Redesigning a minibinder for a phage replisome organiser domain protein

The target was a phage replisome organiser domain protein from Megasphaera, possibly a single domain of it.

Target sequence: MSKNKRWYFIKLPEDFLESDPIEWLLTQDEGGNYFSMYILLCKIALNTEGRLVRLLGDVEVPYTPEDLSHKVRMSSSTVKVGVDTLLKAGLLSWIEPQILYITHFEMLVGSETDSARRMRKQRHNASSRASMRKLRAQQRKSLPPGQK

Starting binder: MRRRRRRRRDDDDDDDEDTRELLRQLARAMAKYIERLMRRPPDDEEVKAEVRRLVKILVRLIRIFLRNQ

Co-folded model of the target and the binder:
């Protein structure tokens, strides 16, 4: 059944930074840190449909600011101010008493089947592999073939 | 959780590639935004300072994501 499993990933529109909330955020003091935090939070919530929760069995437990501090590797005070700033921007919202949600998360996520993912990665890896093959071919002229 | 699942090497390469693609998307969006800022008079030191600040943000994101991988 894993062959039919869907993979989720962050997919940003090309005009992502041209939205009013993002432009406002980037003008704030420490706006770059809060923007970085926002991107990390999106990645953290990727497999929980935009909800910032820990999964314990079948139960969703909200992340605390301390939990998030460890996950984004920023101080708890920075996370508290950052989350408040992201809430003011409308980039985060509350959906339960203690659950933070990535606002409009469905517009930031893509998905694909295992088969489609392999095909896309094969095309991408072929381009990168061509560059690496050129470099490795030069090395092989001077050195014995390496193992992989 | 990661330790229990025992990821294969292909899965680790996939996560790295997804991270690189996200960083490319961010860089592309940042470049478009910087181009809009640079449409102001070219002598504007405030615009130049903001562009430098935005580049620093991108570098910081790259370091954070690569460290988490």
């Amino acid at each position: 059944m894993s062959k039919n499993k869907r993979w989720y990933f962050i997919k940003l529109p090309e005009d992502f930074l041209e939205s009013d909330p993002i432009e406002w955020l980037l003008t704030q003091d420490e706006g770059g840190n809060y923007f970085s935090m926002y991107i990390l939070l999106c990645k953290i919530a990727l497999n929980t449909e935009g909800r910032l929760v820990r999964l314990l069995g079948d139960v969703e437990v909200p992340y605390t600011p301390e939990d998030l501090s460890h996950k984004v590797r920023m101080s708890s005070s920075t996370v508290k101010v950052g989350v408040d700033t992201l809430l003011k921007a409308g980039l985060l919202s509350w959906i339960e008493p203690q659950i933070l949600y990535i606002t409009h998360f469905e517009m930031l996520v893509g998905s694909e089947t295992d088969s489609a993912r392999r095909m896309r990665k094969q095309r991408h890896n072929a381009s990168s592999r061509a560059s690496m093959r050129k470099l490795r071919a030069q090395q092989r002229k001077s050195l014995p073939p390496g193992q992989k | 959780m990661r330790r229990r699942r025992r990821r294969r090497r292909d899965d680790d390469d996939d996560d790295d590639e997804d991270t690189r693609e996200l960083l490319r998307q961010l860089a592309r969006a940042m470049a478009k935004y910087i181009e809009r800022l640079m449409r102001r008079p070219p002598d504007d030191e405030e615009v130049k300072a903001e562009v430098r600040r935005l580049v620093k943000i991108l570098v910081r994101l790259i370091r954070i994501f690569l460290r988490n991988q």

The structures here were computed, and every effect on binding came from a calculation, not from a measurement.

1. With Y33K, in the binder's first helix, predicted affinity rose. The tyrosine had rested against target L17. The lysine kept that contact and added salt bridges to target E18 and E23, probably because its long chain could lie along the leucine while its charged tip reached the acids. This mutant became the running best.

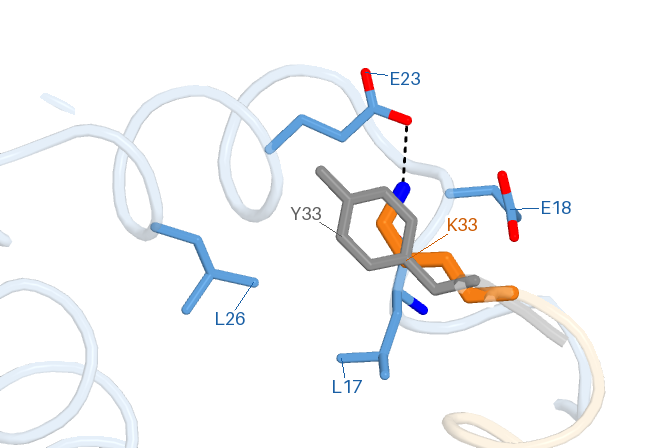
Y33K beside target L17, E18, E23 and L26, with the old side chain gray, the new one orange and target residues blue. In every panel, a dashed line is a polar contact in that particular model; only those that persist from model to model count as bonds in the text.

2. D15I+L22P+L61V+R67Q was predicted to bind far more weakly and could not be placed reliably on the target. Binder L22 had lain against target I10 and L12, and binder L61 against S36 and I39, while the other two positions were peripheral. Proline within a helix breaks backbone hydrogen bonding, so L22P was the natural suspect, though it was not tested alone.

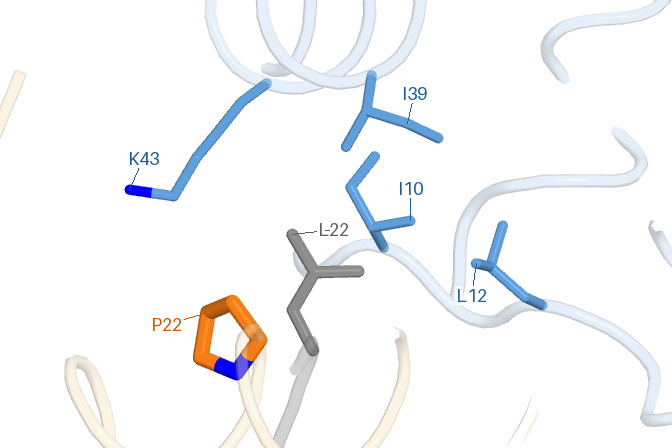
L22P near target I10, L12, I39 and K43, with the mutant laid onto the earlier design's pose.

3. For D14E+E17Q+L26Y+R28Q, predicted affinity fell steeply, and the binding mode became uncertain. Binder D14 had paired with target K121, while binder E17 and R28 only grazed the surface. Binder L26 had sat among target L12, F35 and I39, a hydrophobic patch where tyrosine may have been too bulky or too polar.

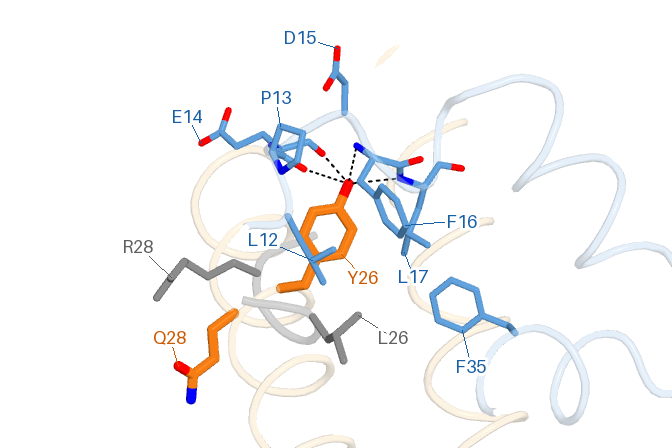
L26Y and R28Q with target L12, P13, E14, D15, F16, L17 and F35.

4. R53W, in the binder's second helix, ranked worse. The arginine had donated a hydrogen bond to the backbone of target L26. The model gave no trustworthy position for the mutant, so what the rigid tryptophan did in its place remained unknown.

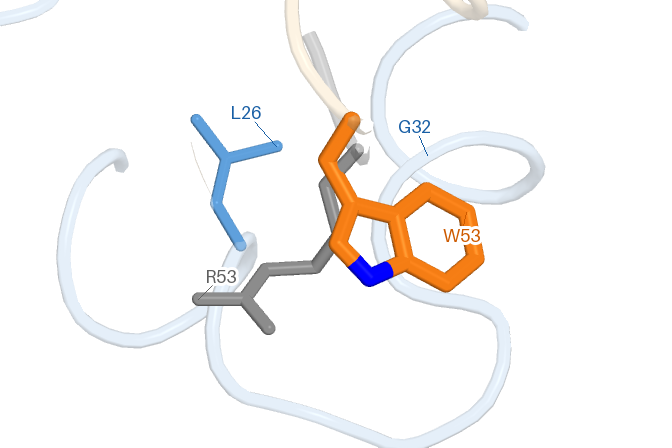
R53W next to target L26 and G32.

5. Predicted affinity was much lower for D18L+L26Y+R67E, again with no dependable complex. Binder D18 had formed a hydrogen bond to target W7 and a salt bridge to R117, neither open to a leucine side chain. Binder R67 had only brushed target R73. L26Y had now appeared in two large losses, which suggested crowding near target F35 and I39 without proving it.

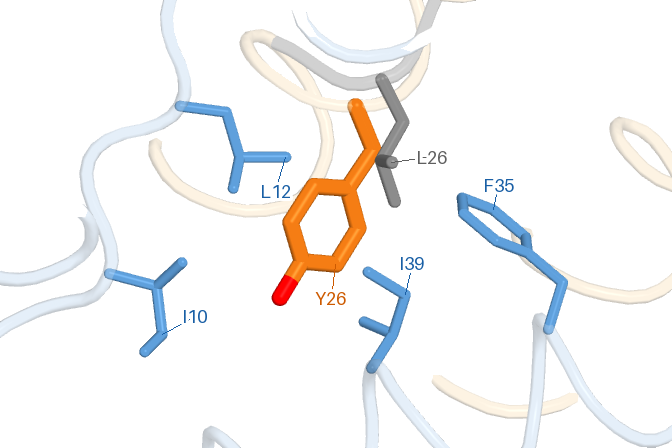
L26Y among target I10, L12, F35 and I39, with the mutant laid onto the earlier design's pose.

6. R28Y+A29L+M30L+N68I was predicted to bind more tightly. Binder A29 had reached only target L17, whereas the leucine met L12, E14, F16 and L17. Binder L30 stayed against target L17, and Y28 remained marginal. Binder I68 gave up a hydrogen bond to target R73, and binder K32 and F65 lost contacts with target E14 and K43, respectively. Better hydrophobic filling at position 29 plausibly outweighed these losses, and all four replacements entered the running best.

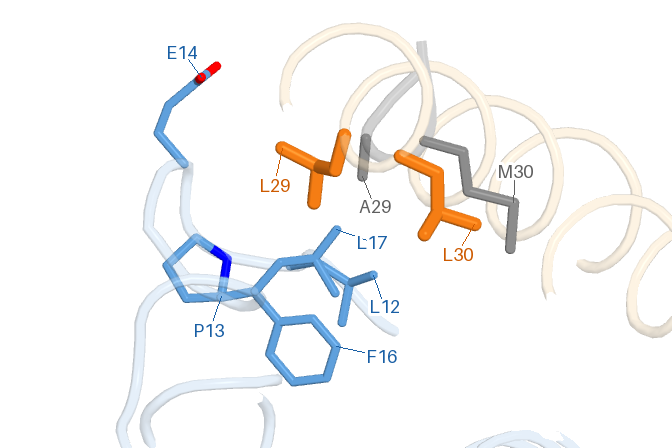
A29L and M30L facing target L12, P13, E14, F16 and L17.

7. L29D alone sent predicted affinity sharply down and left the binder's placement unresolved. The leucine had nestled among target L12, E14, F16 and L17. Aspartate probably brought a charge onto a largely nonpolar surface, next to an acid of the target, while filling less of the space.

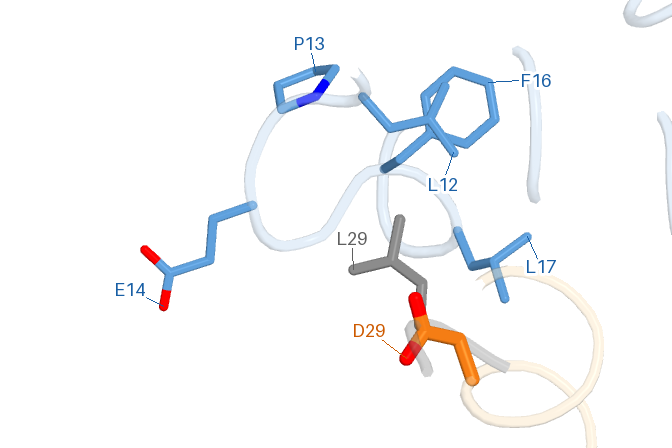
L29D with target L12, P13, E14, F16 and L17.

8. D15E+L26A+R60V ranked better, and the binder shifted on the target. Binder D15 had made no lasting contact, but the longer glutamate formed a salt bridge with target K43. Binder A26 still met target F35 and I39, though no longer L12, and V60 settled against target G32 and N33, which the arginine had only skimmed. Among other changes, binder Q25 gained contact with target L12, and binder E17 lost its salt bridge to R120. Smaller side chains may have let the helices reseat, but the credit could not be divided. This became the running best.

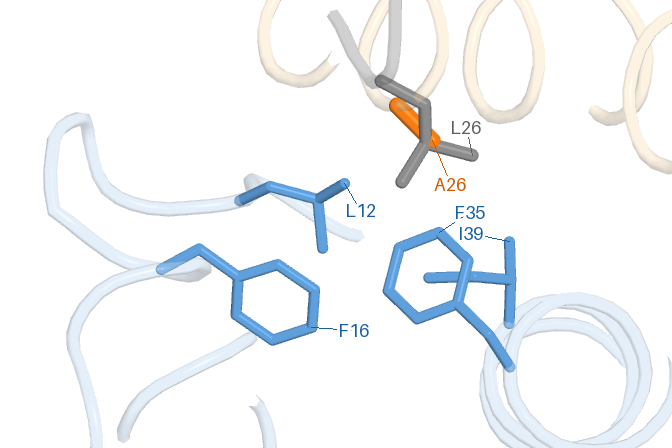
L26A beside target L12, F16, F35 and I39.

9. With Q25L+L29Q+K33E+V60G, predicted affinity dropped a long way, and no convincing arrangement emerged. The binder's Q25 had hydrogen-bonded to the backbone of target I10 and L12, which a leucine side chain cannot do. L29Q made a hydrophobic contact polar, K33E put an acid opposite target E18, and V60G removed the side chain covering target G32 and N33. Any of these could have contributed.

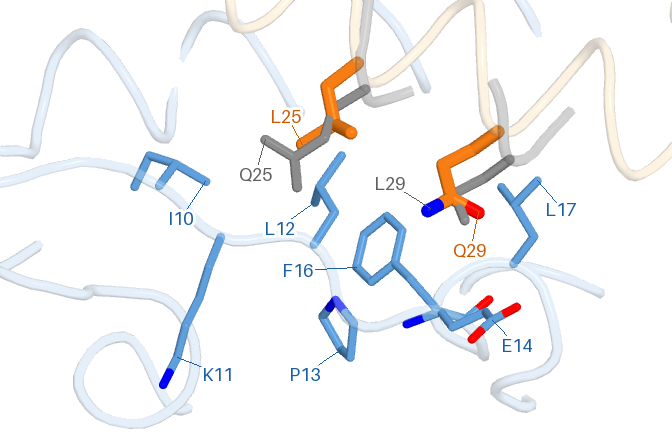
L29Q and Q25L along target I10, K11, L12, P13, E14, F16 and L17.

10. D14E+D18Q+L61T was predicted to bind more weakly. Binder positions 14 and 18 lost their salt bridges to target K121 and R117, with Q18 leaning on target K43 instead. Binder L61 had rested on target S36, but the shorter, more polar threonine only grazed F35 and S36. Binder A26 also lost target I39, so both charge pairing and packing had thinned.

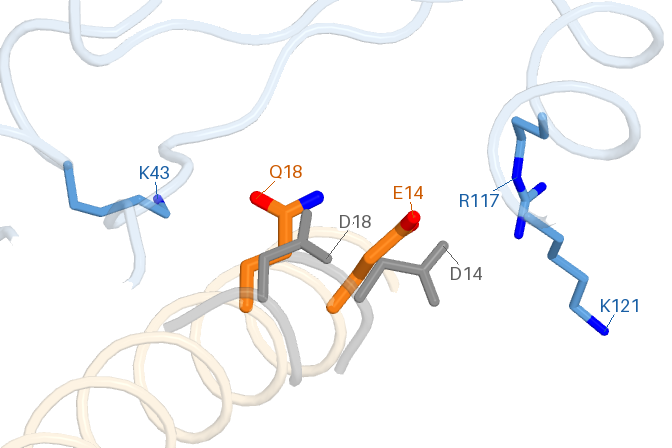
D18Q and D14E near target K43, R117 and K121.

11. D14E by itself left predicted affinity about the same, and was not kept. The binder's acid exchanged a salt bridge with target K121 for one with R117, so this basic stretch seemed to accept either length. The replacement was therefore unlikely to explain the previous loss on its own.

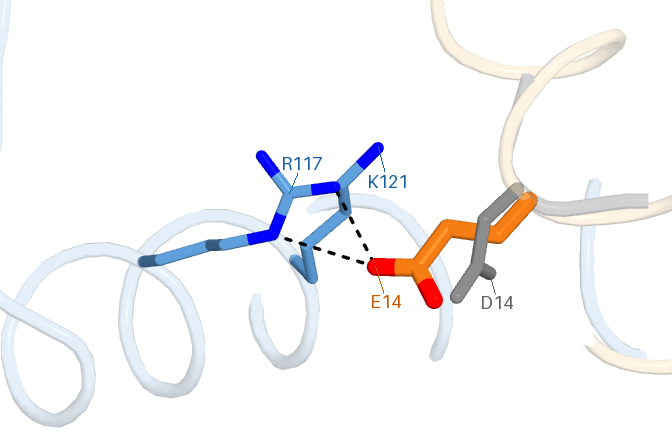
D14E with target R117 and K121.

12. D18Q+L61T+I64L ranked far worse. Binder Q18 traded the salt bridge with target R117 for a hydrogen bond to the backbone of target Y8. Binder T61 again made only light contact, and L64 brushed target S36 alone, where isoleucine had also brushed L40 and M74. Binder V60 came away from target G32 and N33, and binder A26 from I39, suggesting that the second helix was poorly seated.

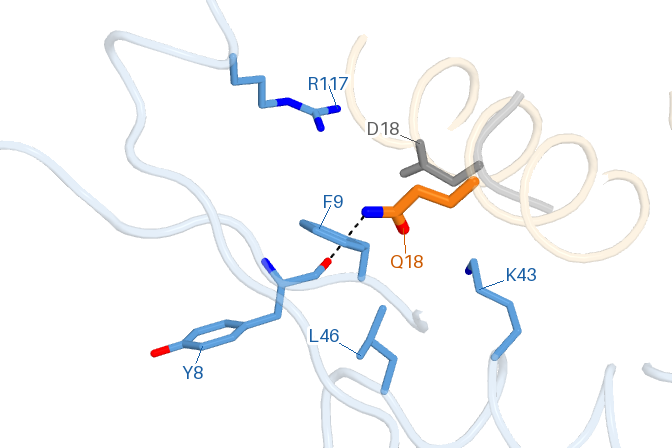
D18Q among target Y8, F9, K43, L46 and R117.

13. R53W, tried alone on the newer running best, lowered predicted affinity. The arginine had lain against target T27, and the tryptophan made a hydrogen bond to the backbone of target L26 instead. That exchange offered no clear explanation for the loss.

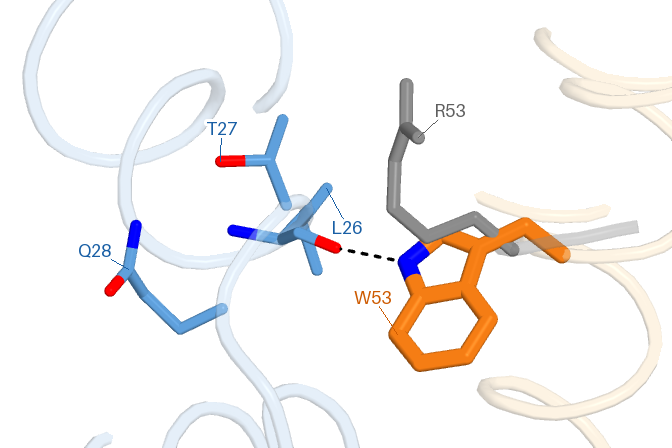
R53W beside target L26, T27 and Q28.

14. D18P+K33Y+L54V+L61I was predicted to bind much more weakly, with no credible docking position. Proline removed the binder acid that had paired with target R117 and may have disturbed the first helix. K33Y undid the earlier favorable replacement, removing the charge facing target E18. The more conservative L54V and L61I, near target L26 and S36 respectively, could not be judged separately.

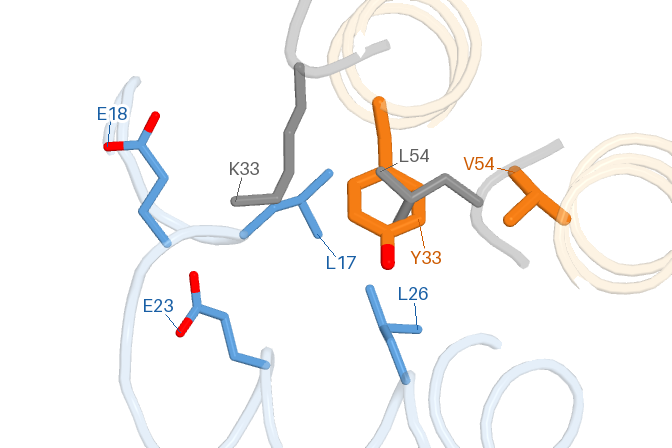
K33Y and L54V with target L17, E18, E23 and L26.

15. E15I+R24M+L30D+V60D had far lower predicted affinity, and the binder moved. Its I15 could not keep the salt bridge to target K43, while position 24 had no stable contact before or after. Binder D30 hardly reached target L17, where leucine had met both L17 and F35, and D60 only skimmed target G32, N33 and S36. Binder L29 also lost target F16. Aspartates probably suited these close-fitting sites poorly, since they are costly to strip of water.

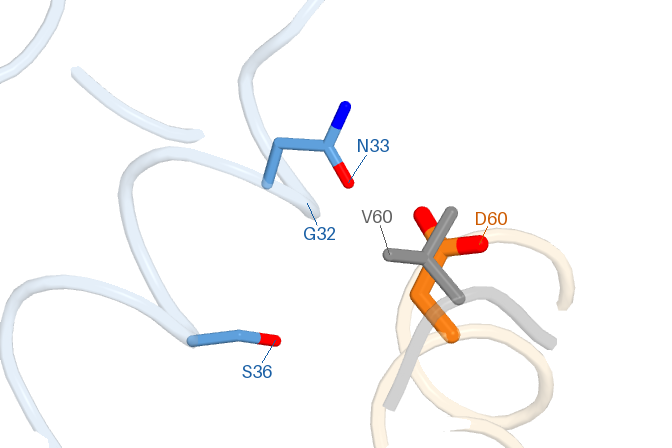
V60D opposite target G32, N33 and S36.

16. K32R ranked about level with the running best and was not retained. The lysine's salt bridge to target E14 gave way to a glancing contact as the binder shifted, suggesting that this particular pairing mattered little.

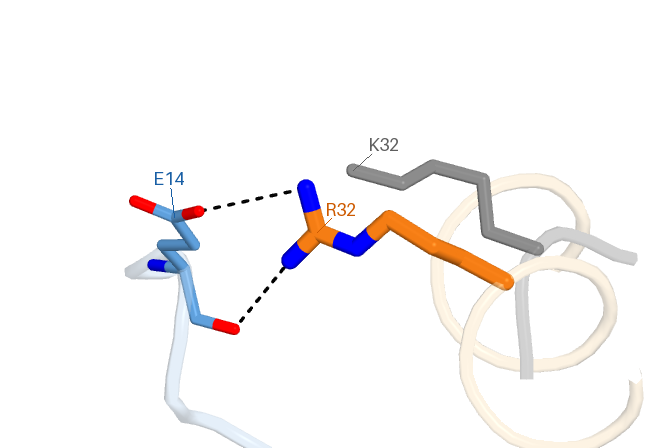
K32R next to target E14.

17. Predicted affinity fell with R8L+D18Q+L61T. Binder position 8, in a loop, stayed clear of the target. In a shifted pose, binder Q18 again left target R117 for K43, T61 made only slight contact with target F35 and S36, and binder A26 lost target I39. Three losing mutants now shared D18Q and L61T, with nothing yet to separate the two.

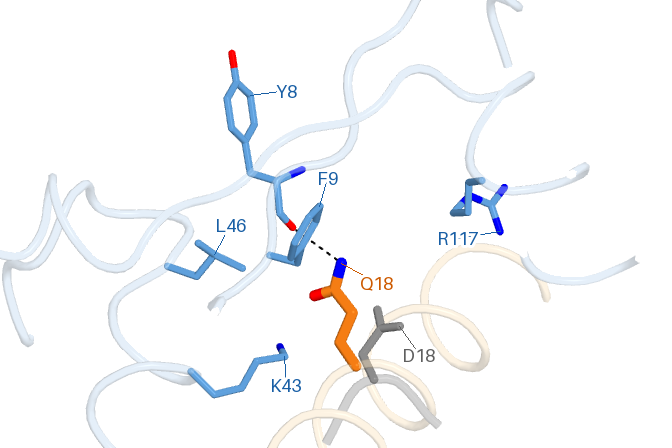
D18Q with target Y8, F9, K43, L46 and R117.

18. D18Q+A31R+R53W+I57A was predicted to bind more tightly, and became the running best. Binder Q18 gave up target R117 but lay against W7 and K43 and hydrogen-bonded to the backbone of Y8. Binder W53 covered both target L26 and T27, while A57 only brushed the L26 and G32 that isoleucine had contacted, and R31 made no lasting contact. Binder K33 gained a hydrogen bond to the backbone of target L17, although binder E50 approached the like-charged target E23 and a few contacts elsewhere were lost. Since R53W had twice lost alone, the smaller alanine one helical turn away may have made room for it. The result also pointed toward L61T, more than D18Q, as the likely liability in their shared mutants.

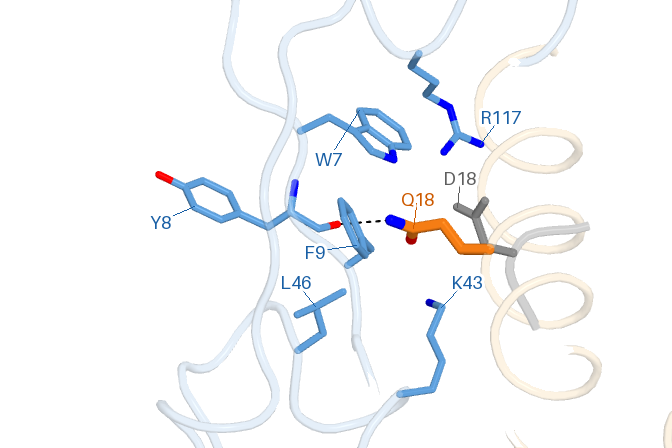
D18Q among target W7, Y8, F9, K43, L46 and R117.

That mutant was the overall best. It carried the replacements from mutants 1, 6, 8 and 18, ranked far better than the starting binder, and had a confidently predicted interface.

Final binder: MRRRRRRRRDDDDDEDEQTRELLRQAAYLLRKKIERLMRRPPDDEEVKAEVRWLVKALVVLIRIFLRIQ

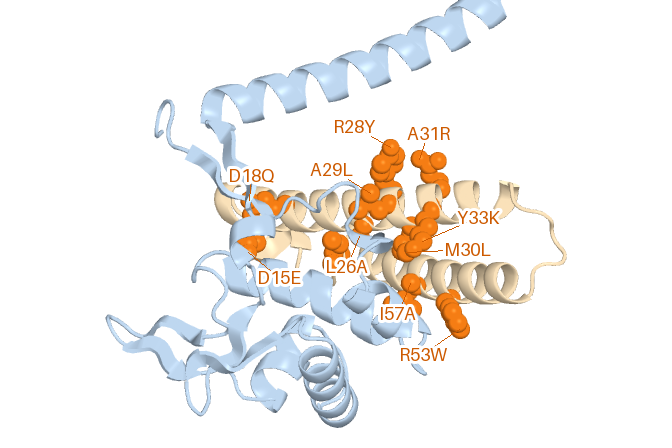
The whole final complex, with the target pale blue, the binder pale orange and side chains that differ from the start as orange spheres.

The predictions favored a hydrophobic face on the binder's first helix, with leucines at 22, 29 and 30 and a small residue at 26, covering target I10, L12, F16, L17, F35 and I39. Around it they favored polar side chains with specific partners. Binder Q18 and Q25 bonded to the target backbone at Y8, I10 and L12. Binder K33 and R36 faced target E18, with K33 also reaching E23, and binder E15 and E21 paired with target K43 and R120. On the second helix, binder V60, L61 and I64 gave nonpolar cover to target G32, S36 and L40. W53 lay over target L26 and T27, but was favored only in a combination that included A57.

The clearest things to avoid were aspartate at binder position 29 and tryptophan at 53 on its own. On the weaker evidence of combined replacements, the predictions also disfavored proline in the first helix, tyrosine at 26, acids at 30, 33 or 60, and threonine at 61.